Design review: a minibinder against a Sulfolobales Hsp20/alpha crystallin family protein

The starting design is a 64-residue minibinder with a short N-terminal loop and two helices. It has no well-defined placement on its target, an Hsp20/alpha crystallin family protein from Sulfolobales. Nothing here is measured: all structures and effects on binding are computed predictions.

Target sequence: MSFMYYLEKELQKRSEELSRGFYELVYPPVDMYEEGGYLVVVADLAGFNKEKIKARISGQNELIIEAEREITEPGVKYLTQRPKYVRKVIKLPFNVAKEAEISGKYENGVLTIRIPIAGTSVIKIE

Starting design: QHAFSIRELEAMIAEAEDHIRTSKEARDAQPEGGELWEKFQSVVDDLETLDADMMAVLAVMKAQ

Predicted structure:
């Protein structure tokens, strides 16, 4: 094997690694909005096992979504973009109370997280 | 002889240049100098280095 061939194979490997690495950095796409006293975060995270998805609040105002999966790539690869690892840090528009009851649901490849907005209450008029 | 053809290398270059463009757009959507800005900038730097190396190899292949 020539030195040139080995150099070319190394360039090909670097190209594949950077392409996947880019998508691992930006994935998943996320929407965030308010609904009925909750901050709602919706992430497209198809193809992961629910048991391999972790979400947590760090500090008072960061939502961290982490996930991992195995991807089998048999044969010759022409394009390598699907992330094996995800770590998304989402800055929240306000602080989350330490005792906030946060819920999450993963259904049809979509992760939905609902965070109560502090100081928002339903006042019942009797 | 070669791990890829001139056409394949040109396609690899085009993909890298597209990733550079989108990485710069993602970087520019962040506060300058912030943690995410720096992470996207690091991706841009790595891709630009790869792009330059691929262009150098392409020049050698075309000169033959």
């Amino acid at each position: 094997m020539s030195f040139m061939y080995y150099l070319e194979k190394e360039l090909q490997k670097r190209s594949e690694e950077l392409s996947r690495g880019f998508y691992e950095l930006v994935y998943p796409p996320v929407d965030m909005y308010e609904e009925g006293g909750y901050l709602v975060v919706v992430a497209d995270l198809a193809g992961f096992n629910k048991e391999k998805i972790k979400a947590r609040i760090s500090g008072q105002n960061e939502l961290i979504i982490e996930a991992e999966r195995e991807i089998t790539e048999p044969g010759v690869k022409y394009l390598t973009q699907r992330p094996k690892y995800v770590r998304k840090v989402i800055k929240l528009p306000f602080n989350v109370a330490k005792e906030a009851e946060i819920s999450g649901k993963y259904e049809n490849g979509v992760l939905t997280i609902r965070i109560p907005i502090a100081g928002t209450s339903v006042i019942k008029i009797e | 002889q070669h791990a890829f053809s001139i056409r394949e290398l040109e396609a690899m270059i085009a993909e890298a240049e597209d990733h550079i463009r989108t990485s710069k757009e993602a970087r520019d959507a962040q506060p300058e100098g912030g943690e995410l800005w720096e992470k996207f900038q690091s991706v841009v730097d790595d891709l630009e280095t790869l792009d330059a190396d691929m262009m150098a190899v392409l020049a050698v292949m075309k000169a033959q």

Each trial mutates the parent sequence, meaning the best design up to that point. Mutations are always in the binder, and the residues they are said to contact are always the target's.

Trial 1. T49->D puts an acid in place of a threonine in helix 2, which has no assignable contacts. Here's the takeaway for T49->D: predicted binding holds about steady. The binder still has no settled position, so there is no structural explanation to offer, and the mutation is dropped.

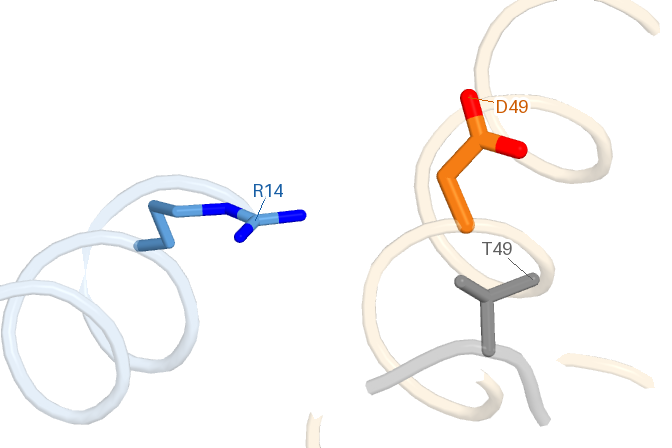
T49->D near target R14, with the old side chain in gray, the new one in orange and the target in blue. Dashes in these pictures mark polar contacts in a single prediction; a bond that most other predictions lack is treated as absent in the text.

Trial 2. H2->R/M54->V changes the loop and helix 2, again at residues without reliable contacts. Set against the target, this variant shows a loss in predicted affinity. Its placement remains uncertain, and neither mutation can be singled out. The starting design stays the parent sequence.

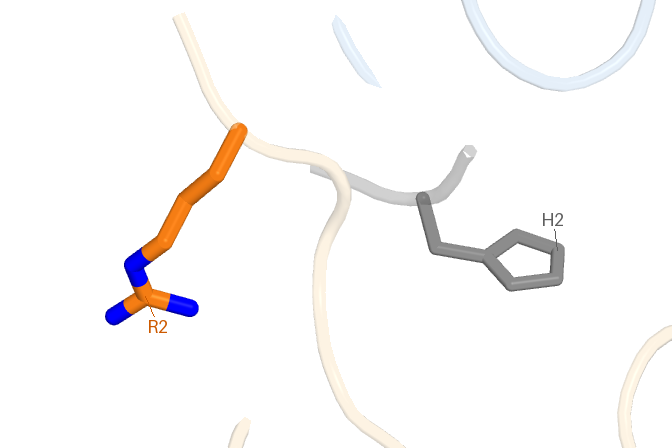
H2->R, with the old binder laid onto the new pose and no target residue near enough to draw.

Trial 3. V43->L lengthens a hydrophobic side chain in helix 2 that has no defined partner. The predicted effect of V43->L on binding is strongly positive. The binder now takes a definite position, with L43 nestled against target L18, F22 and L25. These form a nonpolar patch on successive helical turns, which leucine probably reaches better than the shorter valine. This variant becomes the parent sequence.

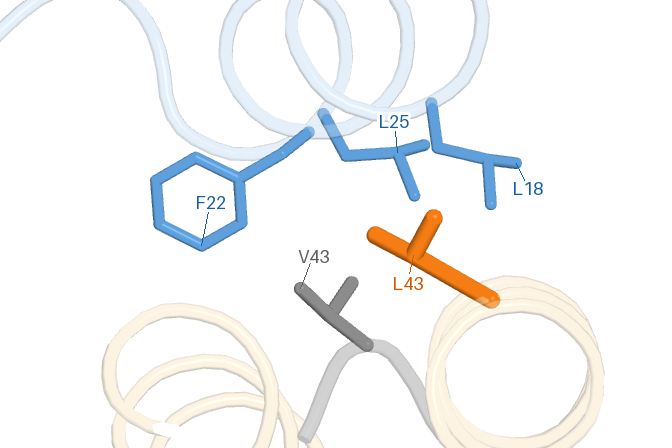
V43->L with target L18, F22 and L25.

Trial 4. L50->Y/V60->A alters a leucine lying against target L11, R14, S15 and L18, and a valine that grazes target M4. The takeaway: predicted binding deteriorates sharply. Y50 hydrogen-bonds to S15 but gives up R14, while A60 rests on M4. Farther away, binder H19 loses target S19 and binder F40 loses target V26. The bulky tyrosine may lever the binder out of position, though its effect is not isolated. Both mutations are dropped.

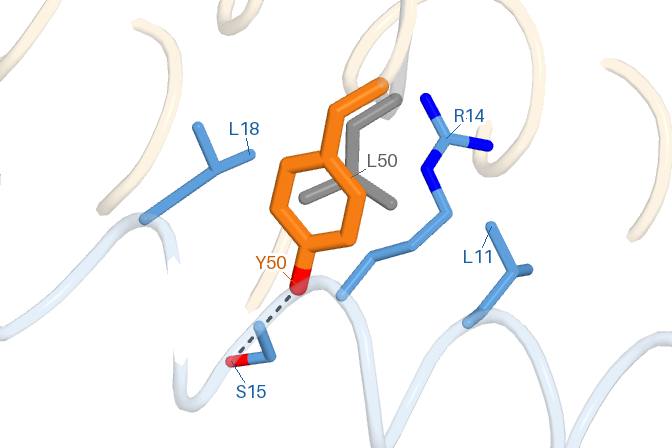
L50->Y among target L11, R14, S15 and L18.

Trial 5. L43->W enlarges the residue seated on target L18, F22 and L25. Modelled against the target, the variant suffers a large loss in affinity. The binder can no longer be placed reliably. If valine is too short for this patch, tryptophan is probably too bulky, and L43 stays.

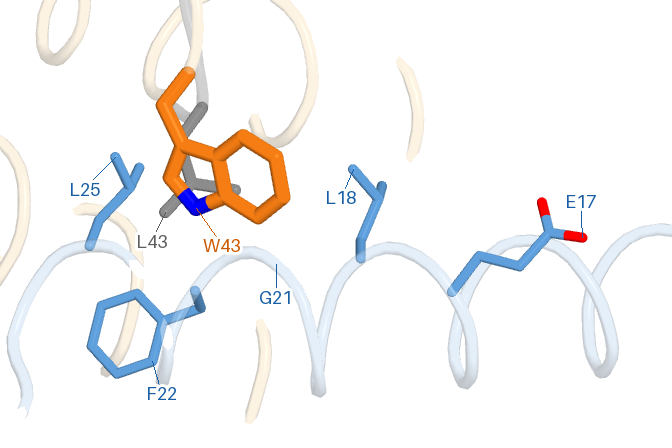
L43->W with target E17, L18, G21, F22 and L25.

Trial 6. D46->N/L50->F changes two residues that share target L18, with L50 also touching L11, R14 and S15. The computed effect on binding is strongly negative. The binder adopts a different pose, with F50 on target L18, S19 and F22, and N46 hydrogen-bonded to the backbone of target Y78. The ring may fit poorly in leucine's place, but the lost charge could also matter. The parent sequence is kept.

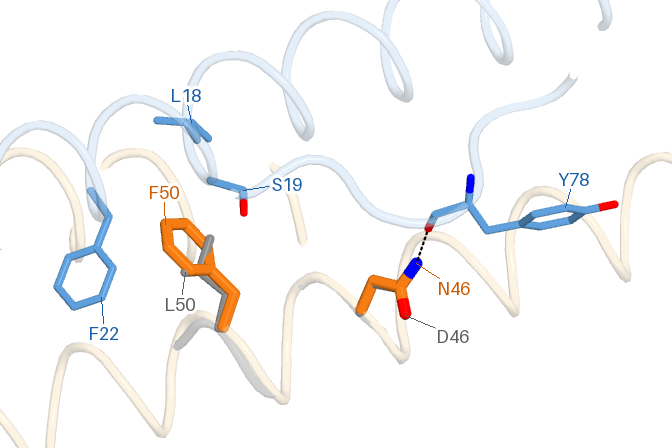
D46->N/L50->F with target L18, S19, F22 and Y78, the old binder laid onto the new pose.

Trial 7. F40->L removes an aromatic ring that covers target L25 and V26. The takeaway for F40->L: binding is expected to hold roughly steady. L40 keeps L25 but not V26, binder L43 picks up target G21, and binder H19 leaves target S19. A medium-sized hydrophobic residue seems sufficient here, but without a clear gain F40 stays.

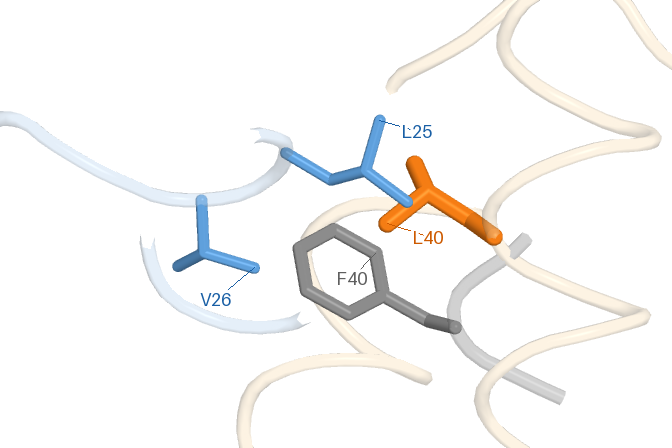
F40->L beside target L25 and V26.

Trial 8. K39->G/L50->E replaces a lysine leaning on target L25 and the leucine against target L11, R14, S15 and L18. This variant, set against the target, shows a steep loss in predicted affinity. No dependable pose remains. Glycine removes packing and tends to weaken helices, while glutamate brings charge between target leucines, so either could be responsible. Neither is kept.

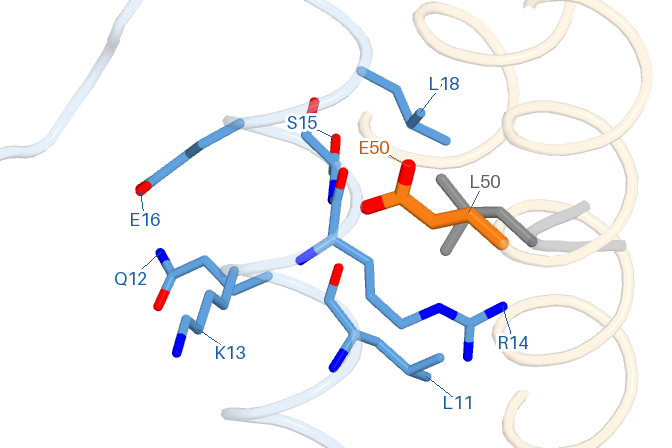
L50->E, laid onto the earlier design's pose, with target residues including L11, R14, S15 and L18.

Trial 9. Q1->D/E15->R changes the first residue, which has a backbone hydrogen bond with target S2, and a helix 1 glutamate hydrogen-bonded to target Q81. The effect on predicted binding is positive. D1 keeps the backbone bond and adds a side-chain bond to S2, while R15 trades Q81 for packing against target L79. Either a firmer N-terminus or arginine's long nonpolar stem could explain the gain. Both mutations enter the parent sequence.

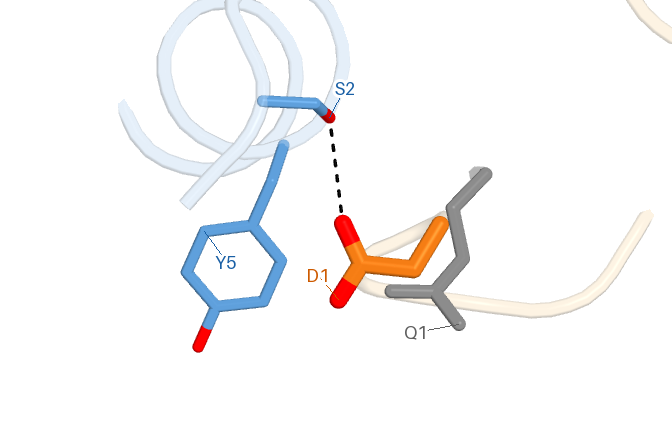
Q1->D with target S2 and Y5.

Trial 10. F4->K/L43->M swaps a loop residue resting on target E8 and the leucine now touching target L18 and F22. The takeaway here: modelled binding is about unchanged. M43 lies on target G21 and F22, while K4 finds no lasting partner. Binder H2 loses target E8 and binder A3 loses target Y5. Binder S5 now hydrogen-bonds to target E8, the binder's own E8 comes near that like charge, and binder M61 reaches target M4. Methionine plausibly stands in for leucine while the other changes offset one another. The parent sequence stands.

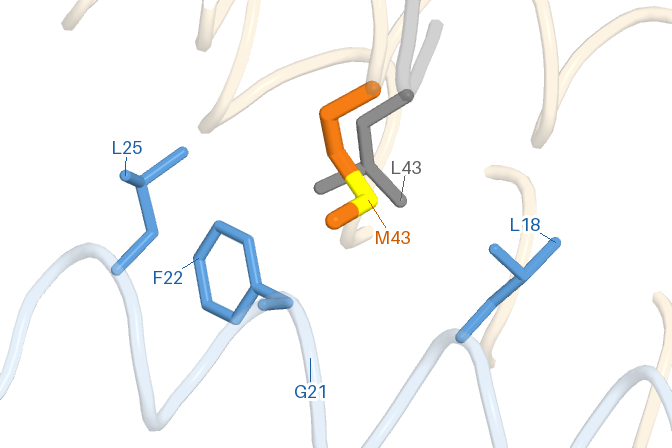
L43->M with target L18, G21, F22 and L25.

Trial 11. F4->I/T22->I replaces the phenylalanine on target E8 and a helix 1 threonine on target F22. Against the target, the variant shows a gain in predicted affinity. I4 makes a backbone hydrogen bond with target E8 and lies against E8 and Q12, while I22 stays on F22. Binder M12 gains target L11, although binder H19 loses a hydrogen bond to S19 and binder L43 leaves L18. Isoleucine may seat the loop better, suit the aromatic ring better than polar threonine does, or both. The pair is carried forward.

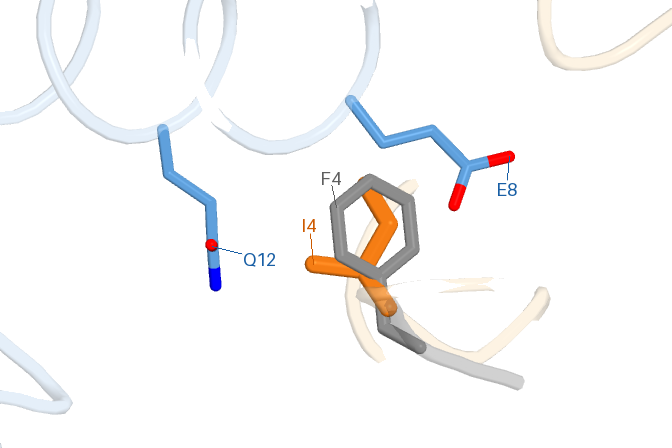
F4->I beside target E8 and Q12.

Trial 12. L36->Y/F40->E changes the residues covering target V89 and target L25 and V26, respectively. The predicted effect on binding is severely negative. The binder loses its defined position. A carboxylate facing nonpolar side chains is a likely cause, though the tyrosine may contribute. Both mutations are dropped.

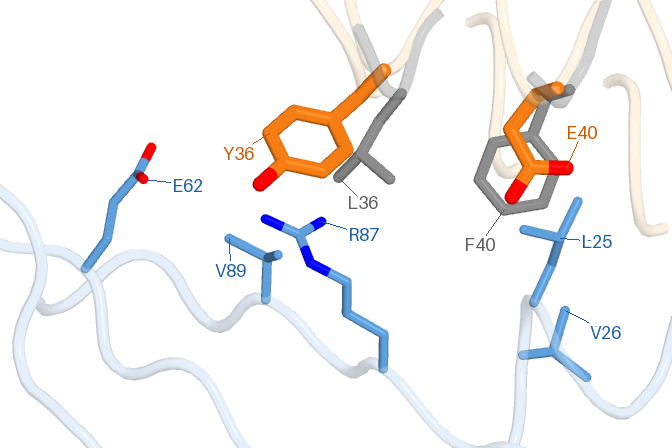
L36->Y/F40->E, laid onto the earlier design's pose, with target L25, V26, E62, R87 and V89.

Trial 13. K39->D/L43->H alters a lysine that touches target L25 near the like-charged R87, and the leucine on target F22 and L25. The takeaway for this pair: predicted binding deteriorates greatly. Again the placement is uncertain. An acid near R87 looks attractive, but any benefit is probably outweighed by polar histidine on the hydrophobic patch or by the loss of lysine's packing. The parent sequence is kept.

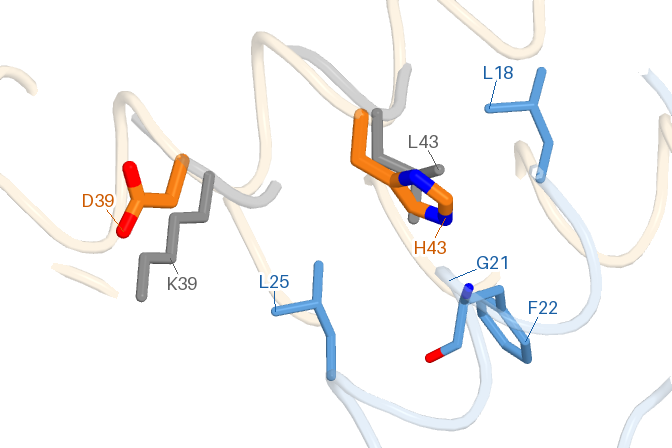
K39->D/L43->H, laid onto the earlier design's pose, with target L18, G21, F22 and L25.

Trial 14. I4->E/E35->H changes the isoleucine on target E8 and Q12, and a glutamate salt-bridged to target R87. Modelled against the target, this variant loses affinity. E4 holds no stable contact, perhaps repelled by target E8, and H35 only brushes R87. The surrounding contacts rearrange as in trial 10, where there is little net cost, so the loss of I4's own contacts or of the salt bridge is the likelier cause. Neither mutation is kept.

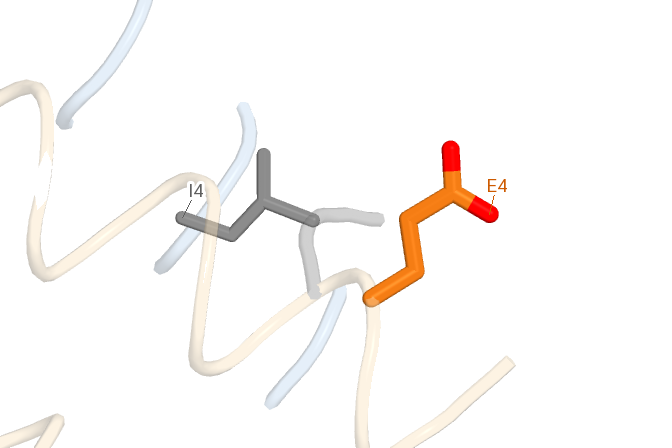
I4->E, with the old binder laid onto the new pose and no target residue within drawing range.

Trial 15. D53->H replaces the helix 2 aspartate that forms a salt bridge with target R14. The expected effect of D53->H on binding is negative. H53 makes only glancing contact with target L11. Binder D46 takes over the bridge to R14, while binder H2 moves from target E8 to Y78 and binder A3 loses its backbone bond with target E8. The original charge pair seems to help keep the binder aligned, and D53 stays.

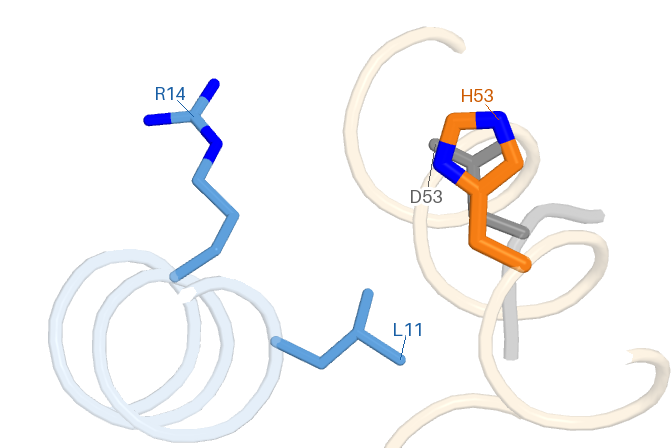
D53->H with target L11 and R14.

Trial 16. F40->A/V57->I trims the ring on target L25 and V26 and enlarges a valine on target L7 and L11. The takeaway: computed binding deteriorates. A40 retains only L25, and I57 exchanges L7 for M4. Binder R15 leaves target L79 to bond with target S15 and E16, and binder A26 gains target L25 as binder K39 loses it. Since leucine at position 40 gives up V26 at little cost, alanine may simply be too small, or I57 may shift the helix. The pair is dropped.

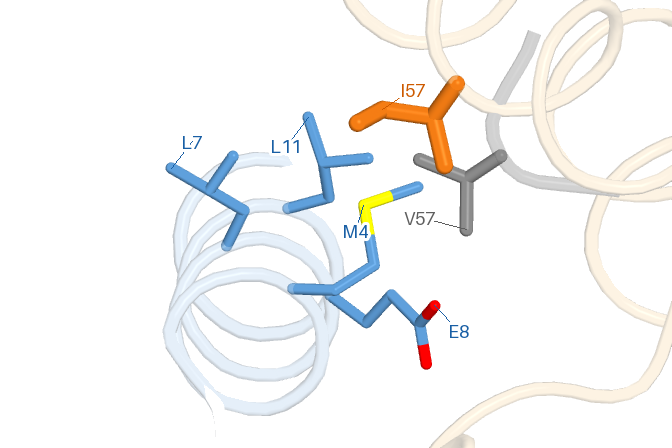
V57->I among target M4, L7, E8 and L11.

Trial 17. I4->L/H19->Q changes the isoleucine on target E8 and Q12, and a histidine lying on target S19 and F22. Against the target, the variant shows a loss in predicted affinity. L4 keeps the packing but not the backbone hydrogen bond, and Q19 merely skims target S19, F22, Y23 and Q81. Binder H2 shifts from target E8 to K9, V76 and Y78, and binder A3 loses Y5. A displaced loop or looser helix 1 packing could account for this. The parent sequence stands.

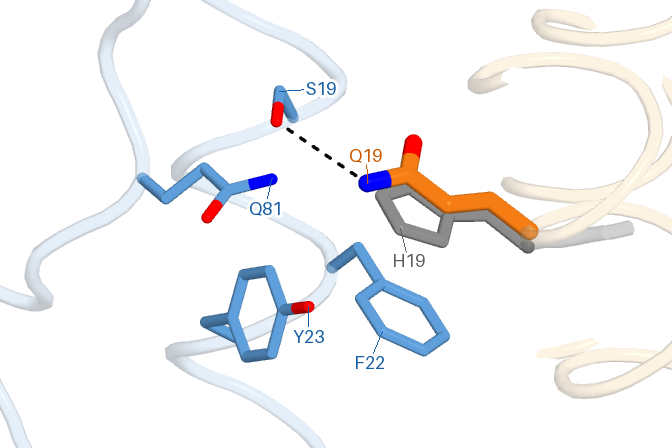
H19->Q with target S19, F22, Y23 and Q81.

Trial 18. L50->F, this time alone, replaces the leucine now on target R14, S15 and L18. Its predicted effect on binding is negative. F50 keeps those partners and adds L11, but binder M12, D46 and V57 lose target Q12, L18 and L7, respectively. The larger ring appears to gain contact at its neighbours' expense, and L50 stays.

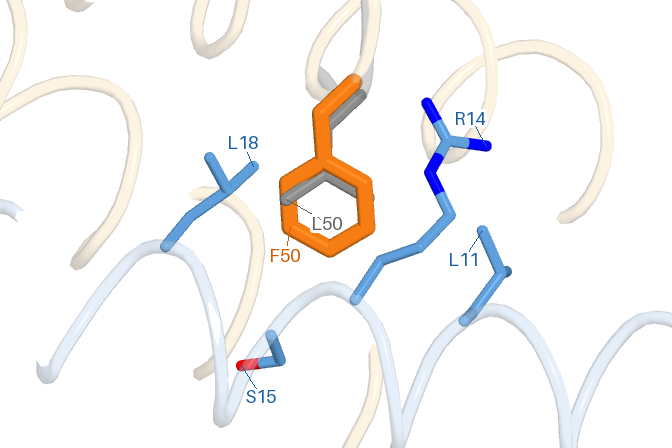
L50->F among target L11, R14, S15 and L18.

Trial 19. L36->F/L43->M replaces one leucine on target V89 and another on target F22 and L25. The takeaway for L36->F/L43->M: predicted binding holds about steady. F36 still meets V89, and M43 keeps both partners while adding target G21. Both sites seem to tolerate these hydrophobic substitutes, and the parent sequence is unchanged.

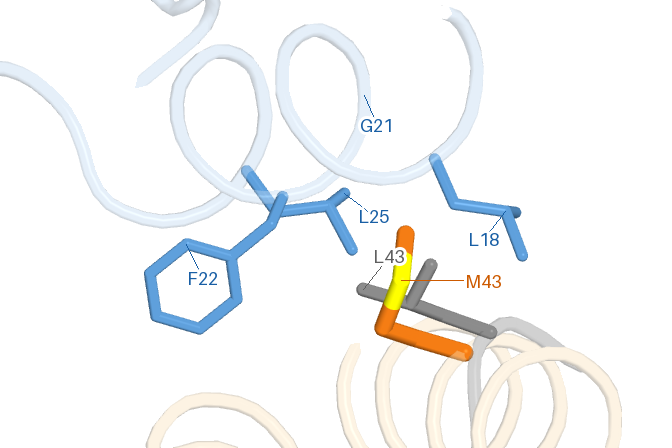
L43->M beside target L18, G21, F22 and L25.

The best design overall comes from trial 11 and carries Q1->D/F4->I/E15->R/T22->I/V43->L. It has a confidently modelled interface and is predicted to bind far better than the starting design.

Final design: DHAISIRELEAMIARAEDHIRISKEARDAQPEGGELWEKFQSLVDDLETLDADMMAVLAVMKAQ

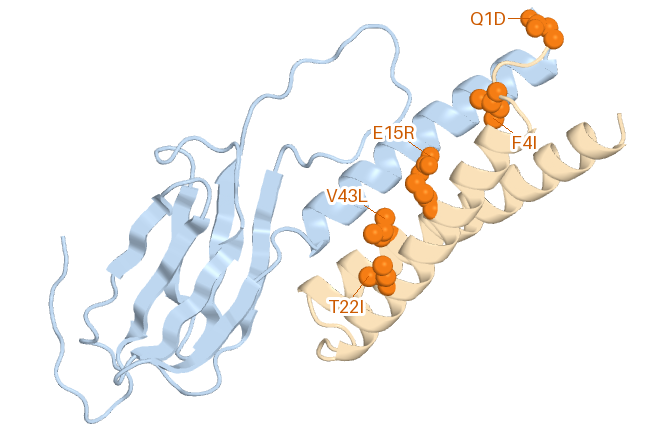
The whole final complex, with the target in pale blue, the binder in pale orange and side chains that differ from the start as orange spheres.

The predictions favor a binder that lays nonpolar side chains along the target's helical face from M4 to V26. Binder position 43, on target F22 and L25, is the clearest case: leucine does far better than valine or tryptophan, and methionine appears tolerated. Position 50, on target R14, S15 and L18, prefers leucine to phenylalanine, while position 40 accepts either. Binder L36, L47, M54, V57 and V60 extend the nonpolar contact, and binder H19 and I22 flank target F22, though none of these is tested alone.

Around that core, the predictions favor aspartate at binder position 53 to pair with target R14. On the weaker evidence of paired mutations, they also favor binder E35 opposite target R87, D1 at target S2, R15 on target L79, and I4 holding the loop against target E8 and Q12. They argue against bulky rings at position 50, tryptophan at 43, and removal of the salt-bridging acids. Charged or polar residues at 40, 43 and 50 are also best avoided, since every variant carrying glutamate or histidine there, each with a second mutation, loses its defined pose.